Scientist: This site mixes a greasy helical patch with charged residues, polar aromatic rings and exposed loop backbone. How does a nanobody cover the greasy parts without stranding the polar ones? The target is Solobacterium's asymmetrical bis(5'-nucleosyl)-tetraphosphatase.

Target: MKKEKSCGAIVYRKQEGVIQFLLIHQALGHWTFPKGHVEDGETEQQTAYREIIEETGVEVSFEDGFRVVNTYSPKEDTLKDVIFFLAQPIGGHEEPQPSEVSDVRWLTCVEAHAIITYPSDRALLKKAIDHIRLRGDWKEY

Starting nanobody: QVQLQESGGGLVQPGGSLRLSCAASGSIDDSYIIGWYRQPPGKQREWVATIAGTWLKLYADSVKGRFAISRDNAKNTVYLQMNDLKPEDTAVYYCNAPKDEDISWGQGTQVTVSS

In silico complex, binder last:
Amino acid sequence: MKKEKSCGAIVYRKQEGVIQFLLIHQALGHWTFPKGHVEDGETEQQTAYREIIEETGVEVSFEDGFRVVNTYSPKEDTLKDVIFFLAQPIGGHEEPQPSEVSDVRWLTCVEAHAIITYPSDRALLKKAIDHIRLRGDWKEY
Amino acid sequence: QVQLQESGGGLVQPGGSLRLSCAASGSIDDSYIIGWYRQPPGKQREWVATIAGTWLKLYADSVKGRFAISRDNAKNTVYLQMNDLKPEDTAVYYCNAPKDEDISWGQGTQVTVSS
């Protein structure tokens, strides 16, 4: 049984009064949150930070109190954990990673929910929205 | 697993139009997220457009304003209307509705834009 671990984040911003989420379109056709495999010596947040900037060009700051693990089997002999944090952009410039990411896009809550490929990522989006709303940062438009 | 089949390609002059069809072998509902892709000669496959439900439509910058994706659930078909075609739009066009990490591609439909 092989084990794999990836880390990423739900990255959100407030643009002109509207909350938007950072989604990527992977070259294989999936719309998802940015994430990637842990490399030797990295903490989970170091992995997430590196993968987000590599895939999207966006630099992020992580929020306290949000860490969600999605576990699934991508192959019969493999179990994969994907750890997601909640983050906001603090710099960088949106630039899709050549050959692996075909689009990087800020989407509203409704748009993100509609376009996300995996049900587990849609459930993850809901958890992020609930967290943001409980902190009072949410405005509905 | 729903299978998707592309059709509607052909030879067209620059400035012309074509409509591609992506027909599903089974019922597709609004939960299917369907994309169009293309592979130009000698290049990697690239994303063109995505439709989610009947309302959310996203386009690559290179085709925005010229191409329109749409879906007719009664016919189990997604369309790509291509207007103002340019030689760089020449490619084999594919449609796909990924549900997991295993993605299979159909034969595609050839679009050739040539004067």

Colleague: Every structure and outcome here is a computed prediction, with no experiment behind it. Numbering runs sequentially along each chain, without an antibody scheme.

Scientist: The binder's CDR3 Glu101 grazes the target's His30, Tyr72 and Tyr118. What should glutamate 101 to tryptophan do to binding?

Colleague: Probably weaken it greatly. The ring rests on both tyrosines, but the binder's Pro98 loses the target's His30, suggesting that the bulk displaces the loop.

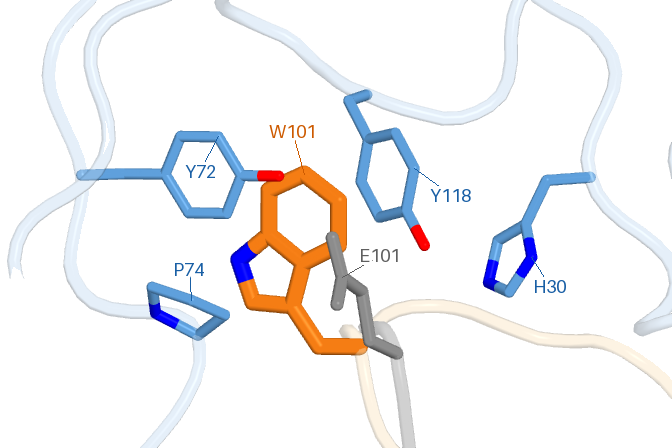
Glutamate 101 to tryptophan, old side chain gray and new orange, with target His30, Tyr72 and Tyr118 in blue. Each close-up shows one of several predicted models, with close polar atoms joined by dashes; only those that persist from model to model count as bonds in the text.

Scientist: Take leucine 56 to isoleucine in CDR2, with proline 98 to leucine and aspartate 100 to proline. Leu56 touches the target's Glu111 and Ile115, Pro98 its Gly29 and His30, and Asp100 makes a backbone hydrogen bond with His30. Keep or toss?

Colleague: Toss; predicted binding worsens. Pro100 reaches the target's Tyr118 and Pro119 but drops the hydrogen bond, while the binder's Trp55 loses the target's Glu111 and Ala114. Either loss could matter.

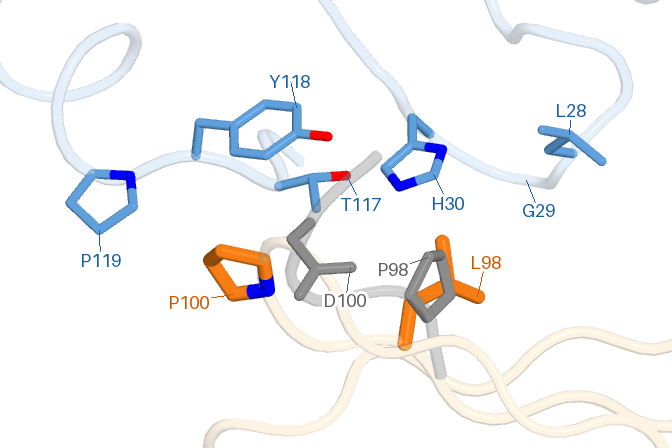
Proline 98 to leucine and aspartate 100 to proline, near target His30, Tyr118 and Pro119.

Scientist: Does leucine 56 to isoleucine alone, at that Glu111 and Ile115 contact, strengthen or weaken binding?

Colleague: It is predicted to weaken it sharply, with no reliable placement on the target. Branching nearer the backbone may fit poorly against this helix.

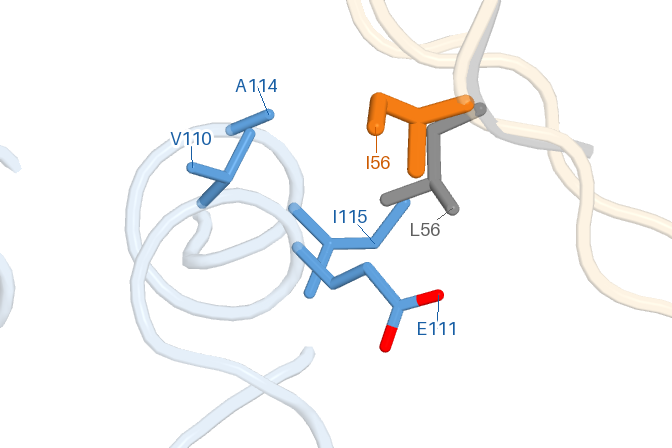
Leucine 56 to isoleucine, near target Glu111 and Ile115.

Scientist: CDR3's Ile103 lies against the target's Leu28 and His30. Is isoleucine 103 to valine an improvement?

Colleague: Yes, a predicted improvement, making it the incumbent. Valine only brushes those residues, so the contacts don't explain the gain.

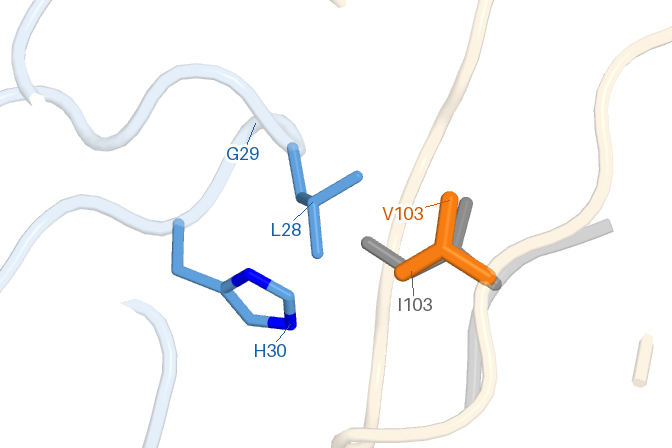
Isoleucine 103 to valine, near target Leu28 and His30.

Scientist: CDR2's Leu58 nestles among the target's Trp31, Arg105 and Ile115. Does leucine 58 to tyrosine leave affinity intact?

Colleague: No, predicted affinity plunges, and the docking becomes uncertain. The rigid ring may be too large for that space.

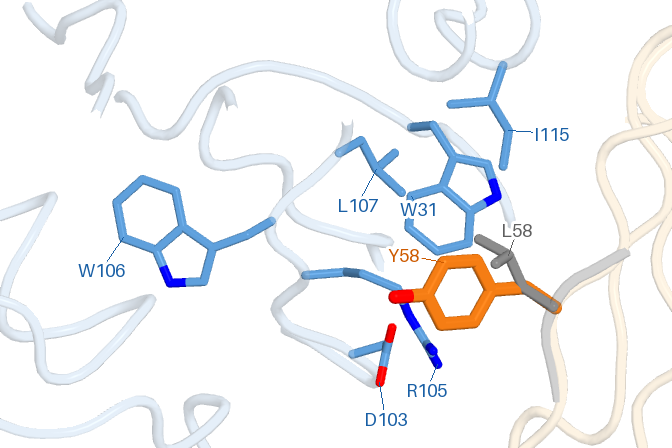
Leucine 58 to tyrosine, overlaid on the earlier pose, near target Trp31, Arg105 and Ile115.

Scientist: What would you expect from proline 98 to valine with lysine 99 to arginine? Pro98 meets the target's Gly29 and His30; Lys99 skims its Tyr118.

Colleague: Probably stronger binding, so both carry forward. Val98 adds the target's Thr117, and Arg99 finds no lasting partner. The binder's Asn96 gains a hydrogen bond to the target's Leu28 backbone, though its Thr50 and Glu101 lose theirs to the target's Trp31 and Tyr72. The loop may sit better, but neither swap can claim the credit.

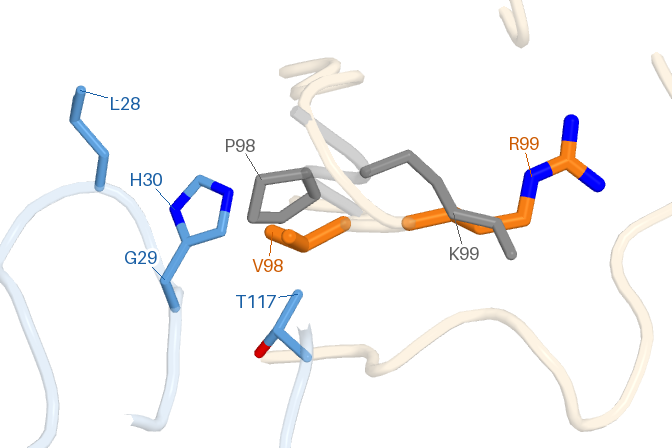
Proline 98 to valine and lysine 99 to arginine, near target Gly29, His30 and Thr117.

Scientist: CDR1's Ile33 touches the target's Ile115, which Leu56 covers along with Glu111. Isoleucine 33 to valine with leucine 56 to phenylalanine: keep or toss?

Colleague: Either; predicted binding is about the same, so the incumbent stays. Val33 adds the target's Thr117 and Phe56 its Leu107, but the binder's Leu58 loses Leu107 and its Thr50 loses Trp31. Gains and losses may cancel.

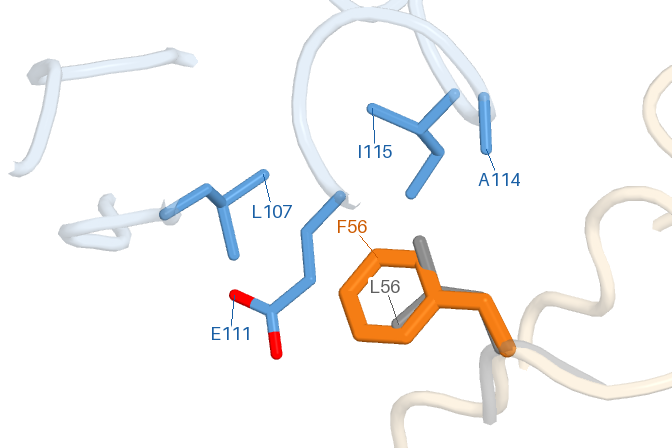
Leucine 56 to phenylalanine, near target Leu107, Glu111 and Ile115.

Scientist: The incumbent's Leu58 touches the target's Trp31, Arg105, Leu107 and Ile115, and its Tyr59 backbone hydrogen-bonds to Arg105. Is leucine 58 to tyrosine with tyrosine 59 to valine stronger or weaker?

Colleague: Much weaker, by prediction. Tyr58 misses Trp31, and Val59 loses the hydrogen bond. That again suggests crowding at 58.

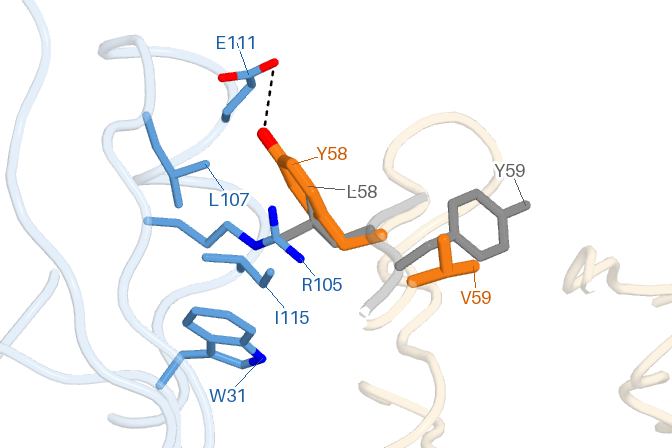
Leucine 58 to tyrosine and tyrosine 59 to valine, near target Trp31 and Arg105.

Scientist: Consider threonine 50 to serine, leucine 56 to histidine and aspartate 100 to asparagine. Thr50 touches the target's Trp31 and Ile115, Leu56 its Glu111 and Ile115, and Asp100 its His30 and Pro119. Does this variant beat the incumbent?

Colleague: No, it is a long step backward in predicted binding, with no trustworthy pose. Serine and histidine may cover Ile115 less well, though no swap is isolated.

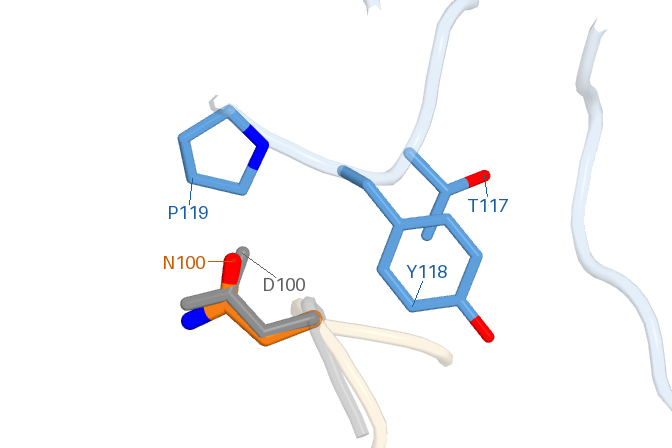
Aspartate 100 to asparagine, overlaid on the earlier pose, near target Tyr118 and Pro119.

Scientist: Now isoleucine 33 to valine, valine 98 to proline and aspartate 100 to glycine. Ile33 meets the target's Ile115, Val98 its Gly29, His30 and Thr117, and Asp100 its His30 and Pro119. Is affinity intact?

Colleague: Predicted affinity actually rises, and this becomes the incumbent. Val33 keeps Ile115, Pro98 keeps Gly29 and His30, and Gly100 holds the backbone bond to His30. The binder's Tyr37 also regains Gly29. Glycine may ease the turn, but the three share the credit.

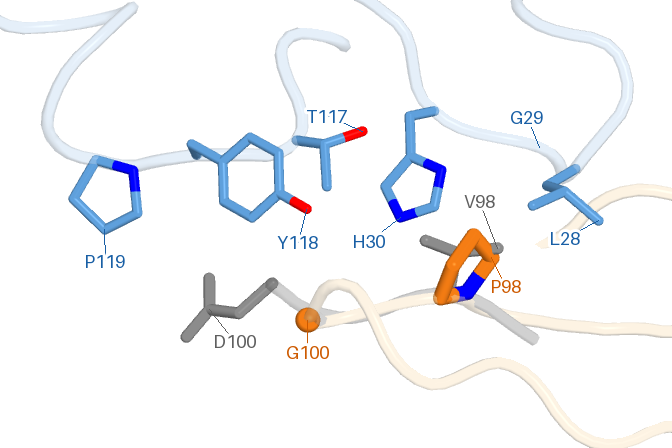
Valine 98 to proline and aspartate 100 to glycine, near target Gly29, His30 and Thr117.

Scientist: CDR2's Trp55 covers the target's Val110, Glu111 and Ala114, Leu56 its Glu111 and Ile115, and Pro98 its Gly29 and His30. What should tryptophan 55 to phenylalanine, leucine 56 to lysine and proline 98 to valine do?

Colleague: Probably weaken binding severely. Phe55 has no stable contact, and Lys56 keeps only Glu111. Val98 adds Thr117, but uncovering the helix likely outweighs that.

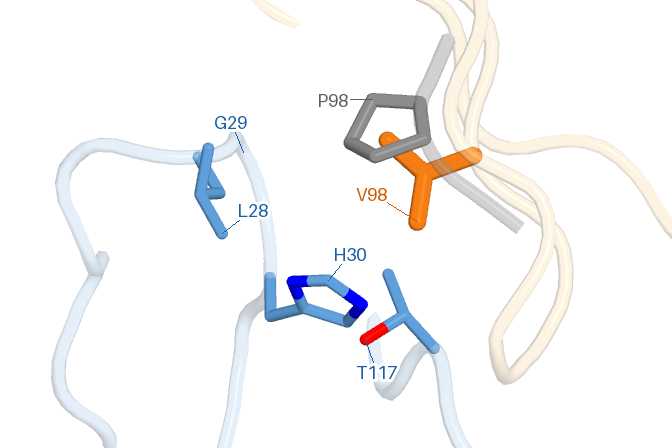
Proline 98 to valine, near target Gly29, His30 and Thr117.

Scientist: The binder's Gly100 backbone hydrogen-bonds to the target's His30. Glycine 100 to valine: keep or toss?

Colleague: Toss; modelled binding worsens. The bond survives and valine adds no contact, so its branching may simply strain the loop.

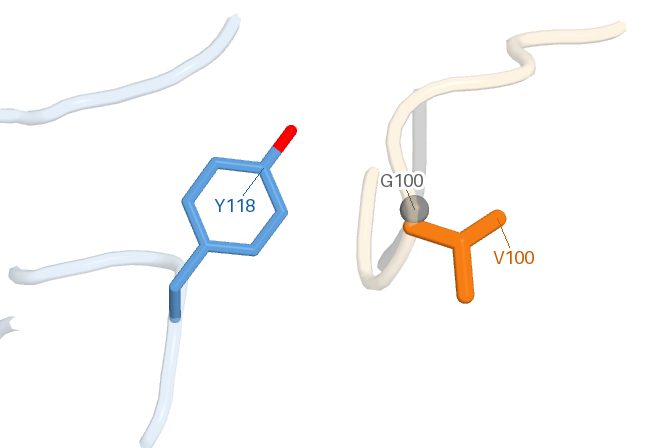
Glycine 100 to valine, near target Tyr118.

Scientist: CDR2's Ala52 sits against the target's Ala114 and Ile115, and Leu56 against Glu111 and Ile115. Does alanine 52 to glutamate with leucine 56 to phenylalanine strengthen or weaken binding?

Colleague: It is predicted to weaken it drastically, leaving no dependable pose. Phe56 is tolerated alongside Val33 in an earlier variant, so I suspect the charge pressed against nonpolar surface.

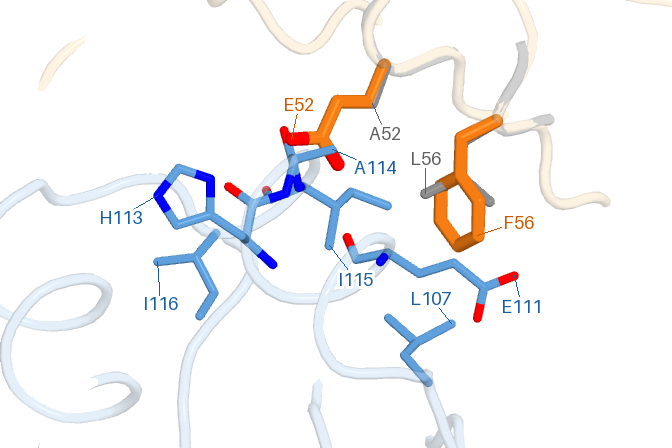
Alanine 52 to glutamate and leucine 56 to phenylalanine, overlaid on the earlier pose, near target Glu111, Ala114 and Ile115.

Scientist: Gly100 bonds to the target's His30, and Val103 brushes its Leu28 and His30. Is glycine 100 to leucine with valine 103 to glycine an improvement?

Colleague: No, a large predicted setback. Neither new residue stays in touch with the target, perhaps because moving the glycine reshapes CDR3.

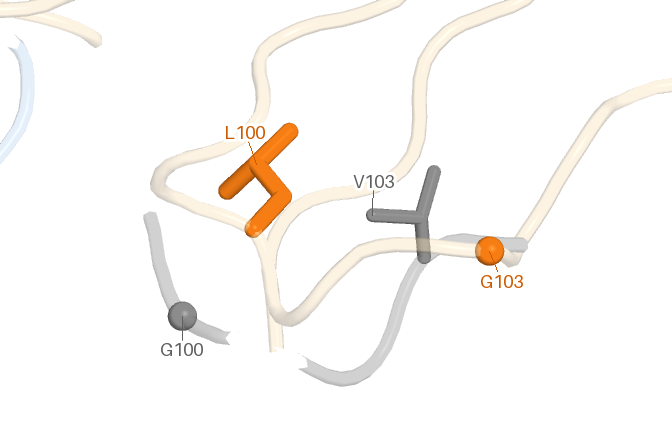
Glycine 100 to leucine and valine 103 to glycine, with the old binder overlaid on the new pose and no target residue near enough to draw.

Scientist: The binder's Arg99 grazes the target's Tyr118, and its Asp102 has no regular partner. Does arginine 99 to lysine with aspartate 102 to glutamate preserve affinity?

Colleague: No, computed affinity drops. Lys99 skims the target's Thr117, Glu102 stays unengaged, and the binder's Glu101 gains packing against Tyr118. These contacts don't explain the decline.

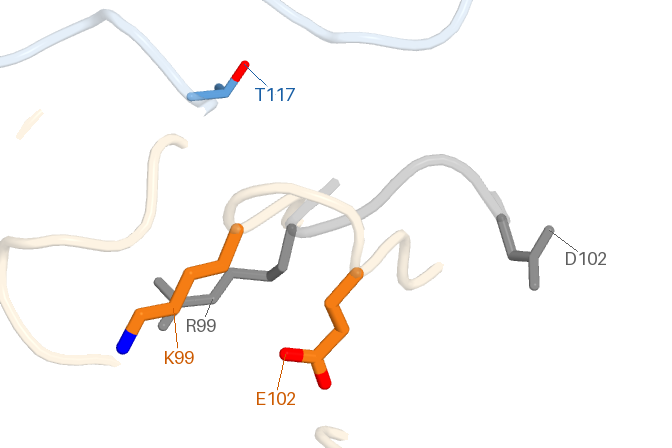
Arginine 99 to lysine and aspartate 102 to glutamate, near target Thr117.

Scientist: Which design comes out best?

Colleague: The one carrying Val33, Arg99, Gly100 and Val103, predicted to bind far better than the start.

Final nanobody: QVQLQESGGGLVQPGGSLRLSCAASGSIDDSYVIGWYRQPPGKQREWVATIAGTWLKLYADSVKGRFAISRDNAKNTVYLQMNDLKPEDTAVYYCNAPRGEDVSWGQGTQVTVSS

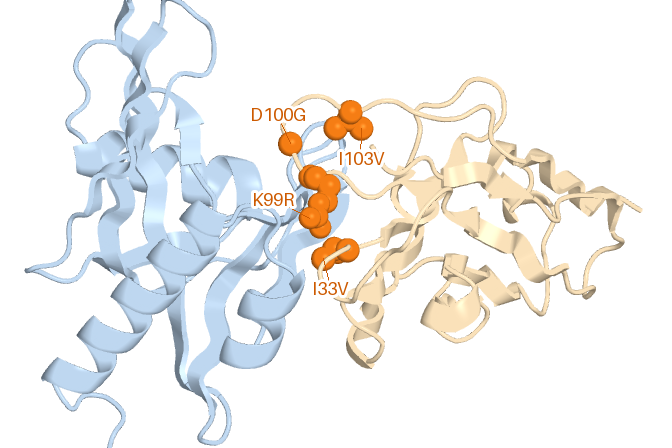
The final complex, target pale blue and binder pale orange, with side chains that differ from the start as orange spheres.

Scientist: So what does this target want?

Colleague: The predictions favor nonpolar cover for its helix around Ile115, supplied by the binder's Val33, Thr50, small Ala52, broad Trp55, and leucines at 56 and 58. The framework's Tyr37 and Trp47 hold the target's His25 throughout the best designs, though neither is varied. Backbone hydrogen bonds join binder positions 59, 100 and 101 to the target's Arg105, His30 and Tyr118. In CDR3, the predictions favor proline or valine at 98, glycine at 100 and valine at 103. They disfavor isoleucine at 56, tyrosine at 58, valine at 100, tryptophan at 101 and, less certainly, new charges against the helix.